The target is a DsrE protein from Paenibacillus, annotated as a sulfur reduction protein. Its site is mostly helical, with a greasy patch formed by L15, L19, L23, F57, P59, L60 and others, plus charged residues at D56, K26 and E30. Those numbers follow this sequence: MKKIAIIVHASEAELGRALHSLLYAKELHEAGHEVKVFFDGAGTVWVKKFEDPASDFNPLYKAVKNLGLIAGVCEYCAHAFGVKDEVRASGLTTIGERDGHLSVAQFIADDYQIMTL

The binder is a 74-residue miniprotein that meets the site mainly through its third helix. It starts as: GMTELERKVERFKREAKAATTLAEKERARRIAKELLAEGYRLGDRSRKAYIIYLFLRSMIYALEDQIRRLEAAA

Predicted structure:
Amino acid sequence: MKKIAIIVHASEAELGRALHSLLYAKELHEAGHEVKVFFDGAGTVWVKKFEDPASDFNPLYKAVKNLGLIAGVCEYCAHAFGVKDEVRASGLTTIGERDGHLSVAQFIADDYQIMTL
Amino acid sequence: GMTELERKVERFKREAKAATTLAEKERARRIAKELLAEGYRLGDRSRKAYIIYLFLRSMIYALEDQIRRLEAAA
Repeated sequence: MKKIAIIVHASEAELGRALHSLLYAKELHEAGHEVKVFFDGAGTVWVKKFEDPASDFNPLYKAVKNLGLIAGVCEYCAHAFGVKDEVRASGLTTIGERDGHLSVAQFIADDYQIMTL
Repeated sequence: GMTELERKVERFKREAKAATTLAEKERARRIAKELLAEGYRLGDRSRKAYIIYLFLRSMIYALEDQIRRLEAAA
């Protein structure tokens, strides 16, 4: 068993990268690994886009979310990219400065392999 | 060609949304795999073909999850 942190940075124009973050998370989870998905930077827009029930990719997103694999969303970034309300409505955990912002160094210290998409 | 594949995919979207029973979802998964193979054989390398590929892959995974949940509830 490995521990995998998938940090989603895919911009709004990079649907393939955003989708592969979900596909990789599900595949790694099915293989018996511990997987945590984080939406960070520009990637926070994908919470809004995937939470939309009309999105063709909402079913995959909900499968990953319902497995509990989405561990956090950067609150500052969600605000900066204009999706703060959608992130709040999603019920996902937000990560802010006062929450001891998760860092890549902390992931490494906790034996996570880091994958950025 | 791609126009016919696109029509089949649009029809599939409606069928997949309507699928509620285990058998209906298993059928939808089978159709998604067949369409994925058809798209692969066409060899079309356009962005449209890529989006269809991504959609079909995403639906197969979603249907697998839905099927698993129904089997666990039985």

All structures and outcomes here are computed, so even a believable effect on binding remains a prediction.

What does R47M+A62M do to the starting design? Binder R47 grazes target A13, and A62 rests against target P59. The pair is expected to hurt, and the complex can no longer be modelled with confidence. Methionine may be too long for the space beside P59, but either mutation could be responsible.

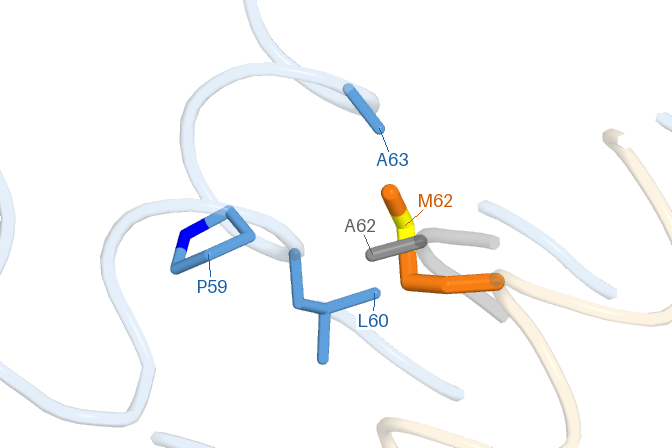
A62M beside target P59, L60 and A63, with the old side chain gray, the new one orange and the target's residues blue. Only one of the repeated predictions is pictured each time, with dashes for its possible hydrogen bonds; the text counts only contacts that most of the models share.

How does F55K fare? The binder's F55 lies against target D56 and F57. The result is a predicted loss, with no reliable placement of the binder. Lysine might seem a good partner for D56, but a flexible, charged chain probably cannot replace a flat ring against F57.

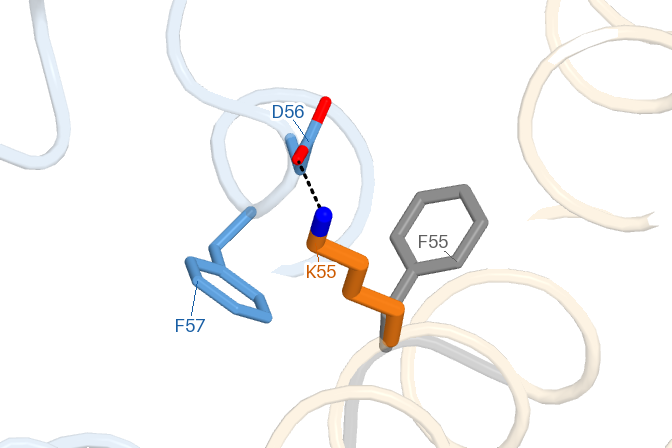
F55K with target D56 and F57.

What about L54Y+M59L? Binder L54 touches target L19, and M59 touches target P59. This candidate is expected to hurt, and its position on the target is uncertain. A bulkier ring at 54 or a branched chain at 59 could disturb the fit, though their effects cannot be separated.

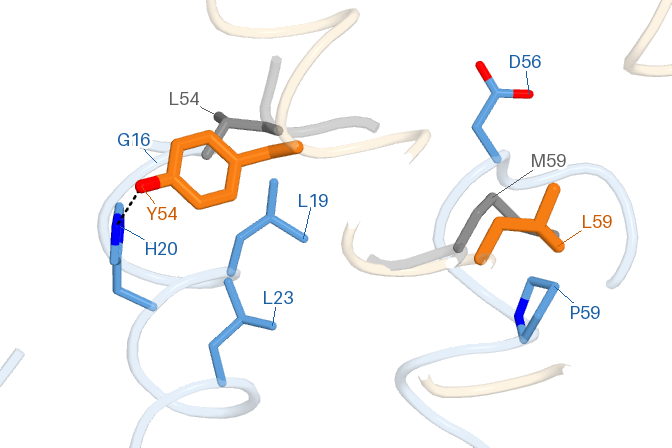
L54Y+M59L among target G16, L19, H20, L23, D56 and P59.

How does the site take F55Y+D65Y? Binder F55 sits on target D56 and F57, while D65 touches target A63. The pair brings a predicted gain and becomes the best design so far. Y55 keeps the old ring's partners, and Y65 extends beyond A63 to target N66 and L67. Binder E64 also picks up a salt bridge to target K26, although it comes near the similarly charged E30. Broader packing at 65 is a plausible reason, but the credit belongs to the pair.

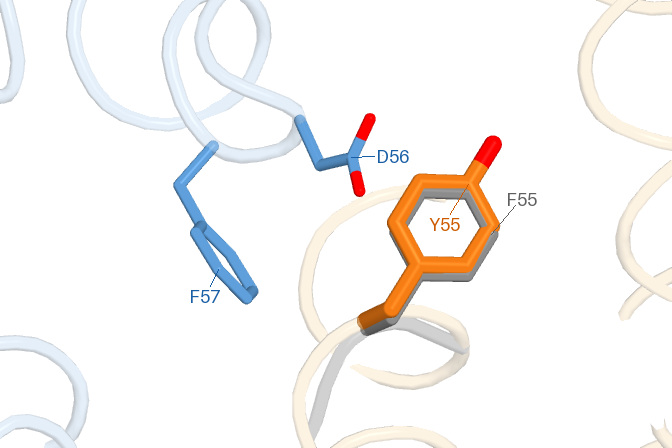
F55Y against target D56 and F57.

What happens with Y61A? In the best design so far, Y61 leans on target L23 and K26. A large predicted gain follows, and the mutation is carried forward. A61 gives up L23 but still touches K26, now with a backbone hydrogen bond to it. The tyrosine was probably crowding this spot, and a methyl group may let the helix settle more comfortably.

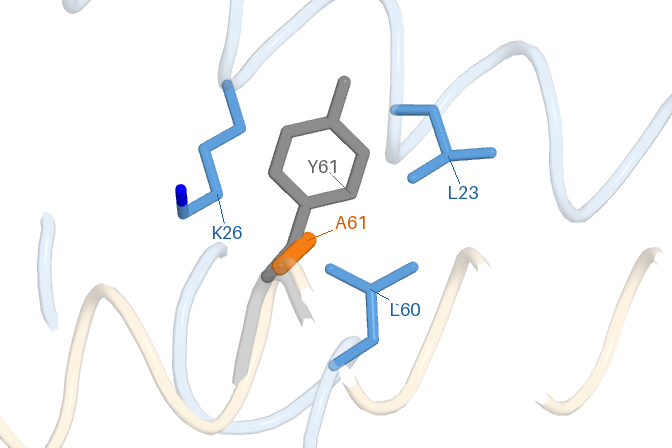
Y61A near target L23, K26 and L60.

Does K25H make a difference? Binder K25, on the second helix, has no lasting contact with the target. Predicted binding is about the same, so the mutation is not kept. Histidine also stays clear of the target, and Y65 loses its contact with target N66 at no evident cost.

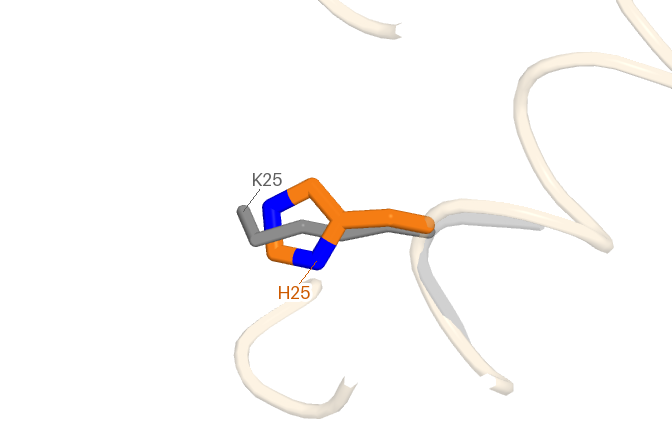
K25H, with no target residue close enough to draw.

What comes of K13W+E64D? Binder K13, on the first helix, packs against target D56 and forms a salt bridge with it, while E64 pairs with target K26. Together the mutations are expected to hurt badly. W13 still touches D56 but has no charge to offer, whereas D64 keeps its bridge and remains near target E30. Binder S58 and M59 also lose contact with target L60 and P59, respectively. The missing bridge at 13 is a likely cause, though the shorter acid may contribute.

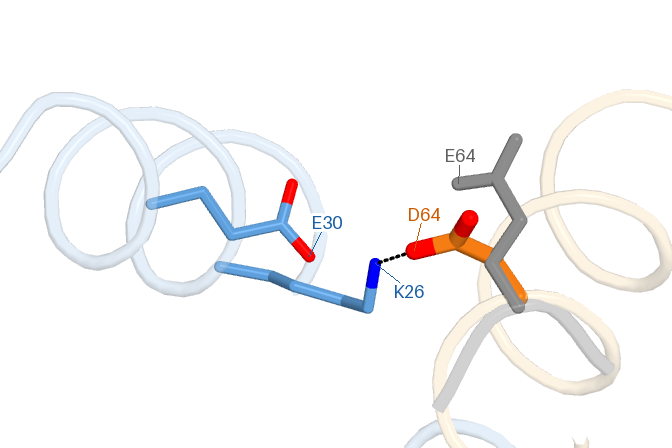
E64D with target K26 and E30.

Where does T3A+Y65D lead? Binder T3 makes no regular target contact, and Y65 spans target A63, N66 and L67. The outcome is a predicted loss. A3 stays out of the interface, while the restored aspartate reaches only A63. This supports the idea that the ring at 65 supplies useful packing, although T3A could have an indirect effect.

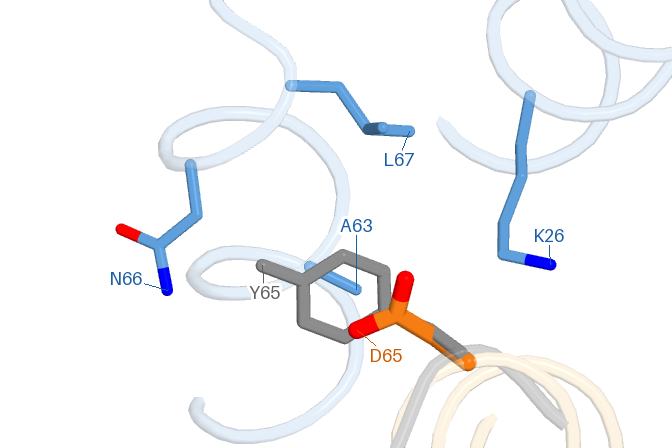
Y65D near target K26, A63, N66 and L67.

What is the effect of A62G? The methyl group of binder A62 now nestles against target P59 and L60. Removing it is expected to hurt. Glycine only brushes those residues and target A63, so it probably leaves a small gap, and its flexibility may also weaken the helix.

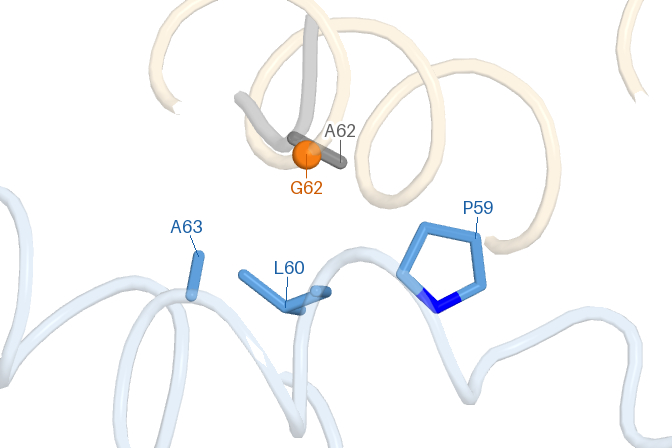
A62G beside target P59, L60 and A63.

How does R29Y+R47Y turn out? Binder R29 has no consistent target partner, and R47 only skims target A13. This pair is expected to help, making it the best design so far. Neither tyrosine holds a steady contact with the target, so the interface does not explain the gain.

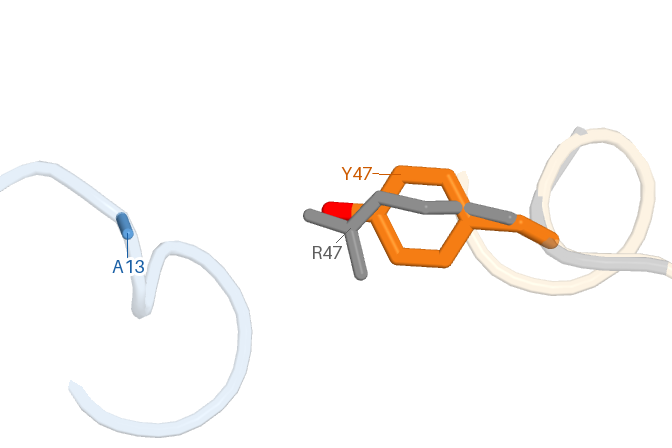
R47Y near target A13.

Does A23G matter? Binder A23 sits on the second helix without any settled target contact. The prediction is essentially unchanged, and alanine stays. Glycine finds no partner either, which may be why it is tolerated here but costly at 62.

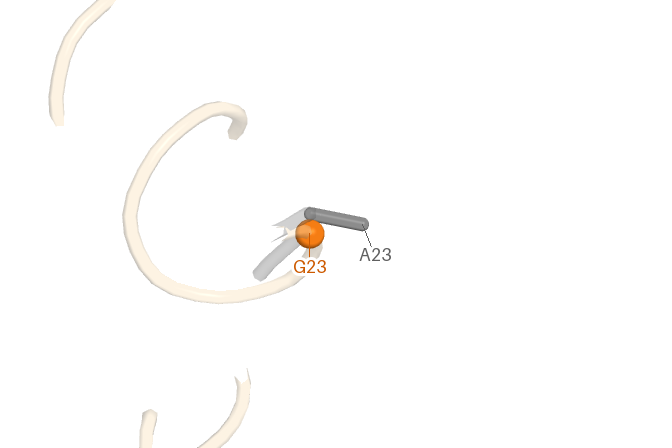
A23G, with no target residue within drawing range.

What does S58A+A61L bring? Binder S58 lies against target F57 and L60, and A61 touches target K26 and makes a backbone hydrogen bond to it. The answer is a large predicted loss. A58 keeps the same neighbours, while L61 adds target L23 and L60 but loses the hydrogen bond. Binder L54 also slips off target G16. Like the earlier tyrosine, leucine may be too bulky at 61 despite touching more of the target, though S58A may share the blame.

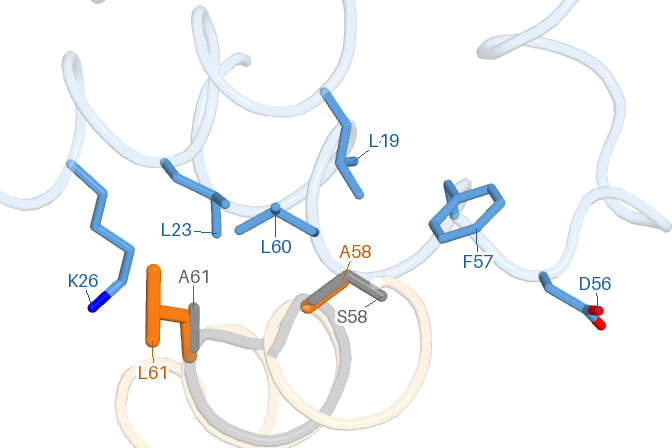
S58A+A61L among target L19, L23, K26, D56, F57 and L60.

And K17R+K25H? Neither binder lysine, on the first and second helices respectively, keeps a contact with the target. Predicted binding hardly moves, and the best design so far stands. R17 does reach the backbone of target P53 and S55 with hydrogen bonding, while H25 again finds no partner. Such bonds at an exposed edge may do little more than replace bonds to water.

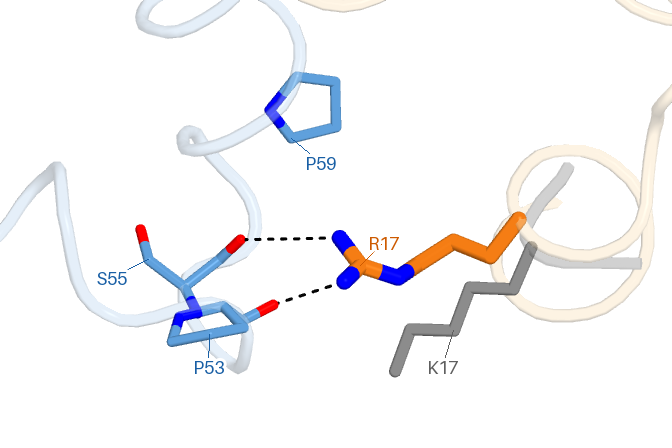
K17R with target P53, S55 and P59.

How about Y55D+R68Q? Binder Y55 covers target D56 and F57, and R68 forms a salt bridge with target E30. The combination is expected to hurt severely, and no dependable model of the complex emerges. It removes both a ring and a positive charge, and either could matter.

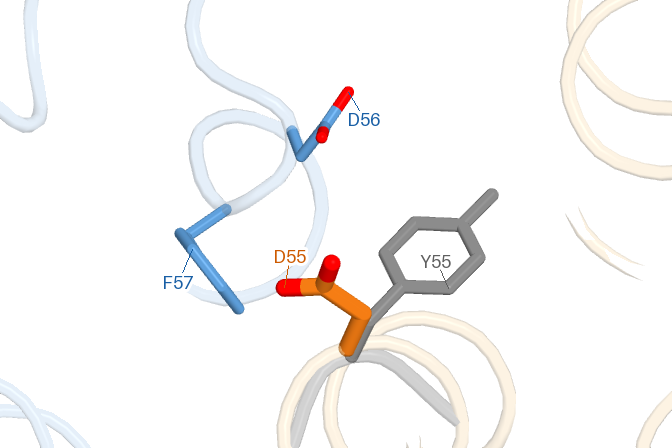
Y55D laid onto the earlier design's pose, beside target D56 and F57.

What does I51N change? Binder I51 makes only a glancing contact with target L15. The swap gives a predicted loss. Asparagine has no stable target contact, and neighbouring binder Y50 loses its hold on target G16. The greasy isoleucine may help seat this end of the helix.

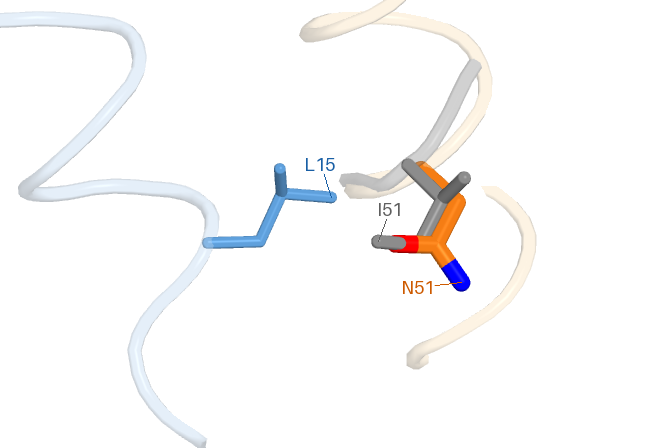
I51N near target L15.

What does Y55D do on its own? The binder's ring again starts against target D56 and F57, and this time R68 is left alone. A large predicted loss results, with the binder's placement again in doubt. This mutation is therefore damaging without R68Q, whose own effect remains unknown. Aspartate probably both forfeits the packing on F57 and repels D56. Since lysine also fared poorly here, the missing ring seems to be the common problem.

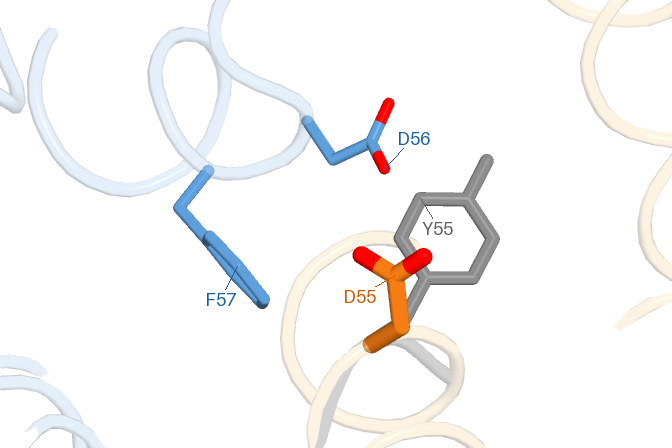
Y55D alone, placed on the earlier design's pose with target D56 and F57.

The best design overall carries R29Y+R47Y+F55Y+Y61A+D65Y. It shows a large predicted gain over the start, and its interface is modelled with confidence. Its sequence is: GMTELERKVERFKREAKAATTLAEKERAYRIAKELLAEGYRLGDRSYKAYIIYLYLRSMIAALEYQIRRLEAAA

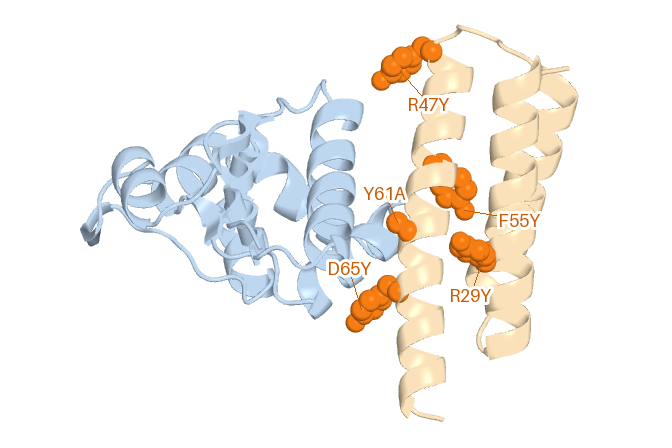
The whole final complex, with the target pale blue, the binder pale orange and the side chains that differ from the start as orange spheres.

For this target, the predictions favor a helix that alternates broad side chains with small ones. Binder position 55 wants an aromatic ring against target D56 and F57, and tyrosine appears useful at 65, across target A63, N66 and L67. Between them, alanine suits 61, beside target K26, and 62, against target P59 and L60. Binder I51 is best left hydrophobic, and Y50, L54, S58 and M59 complete the packing, although none was tested alone.

Around that core, the favored design pairs binder K13 with target D56, E64 with target K26 and R68 with target E30, though the individual worth of these bridges is unsettled. The predictions argue against a charge at 55, bulk at 61, glycine at 62 and asparagine at 51, and less firmly against losing the positive charge at 13 or the ring at 65. Extra contacts alone are a poor guide, since the clearest gain from a single mutation comes from making a side chain smaller.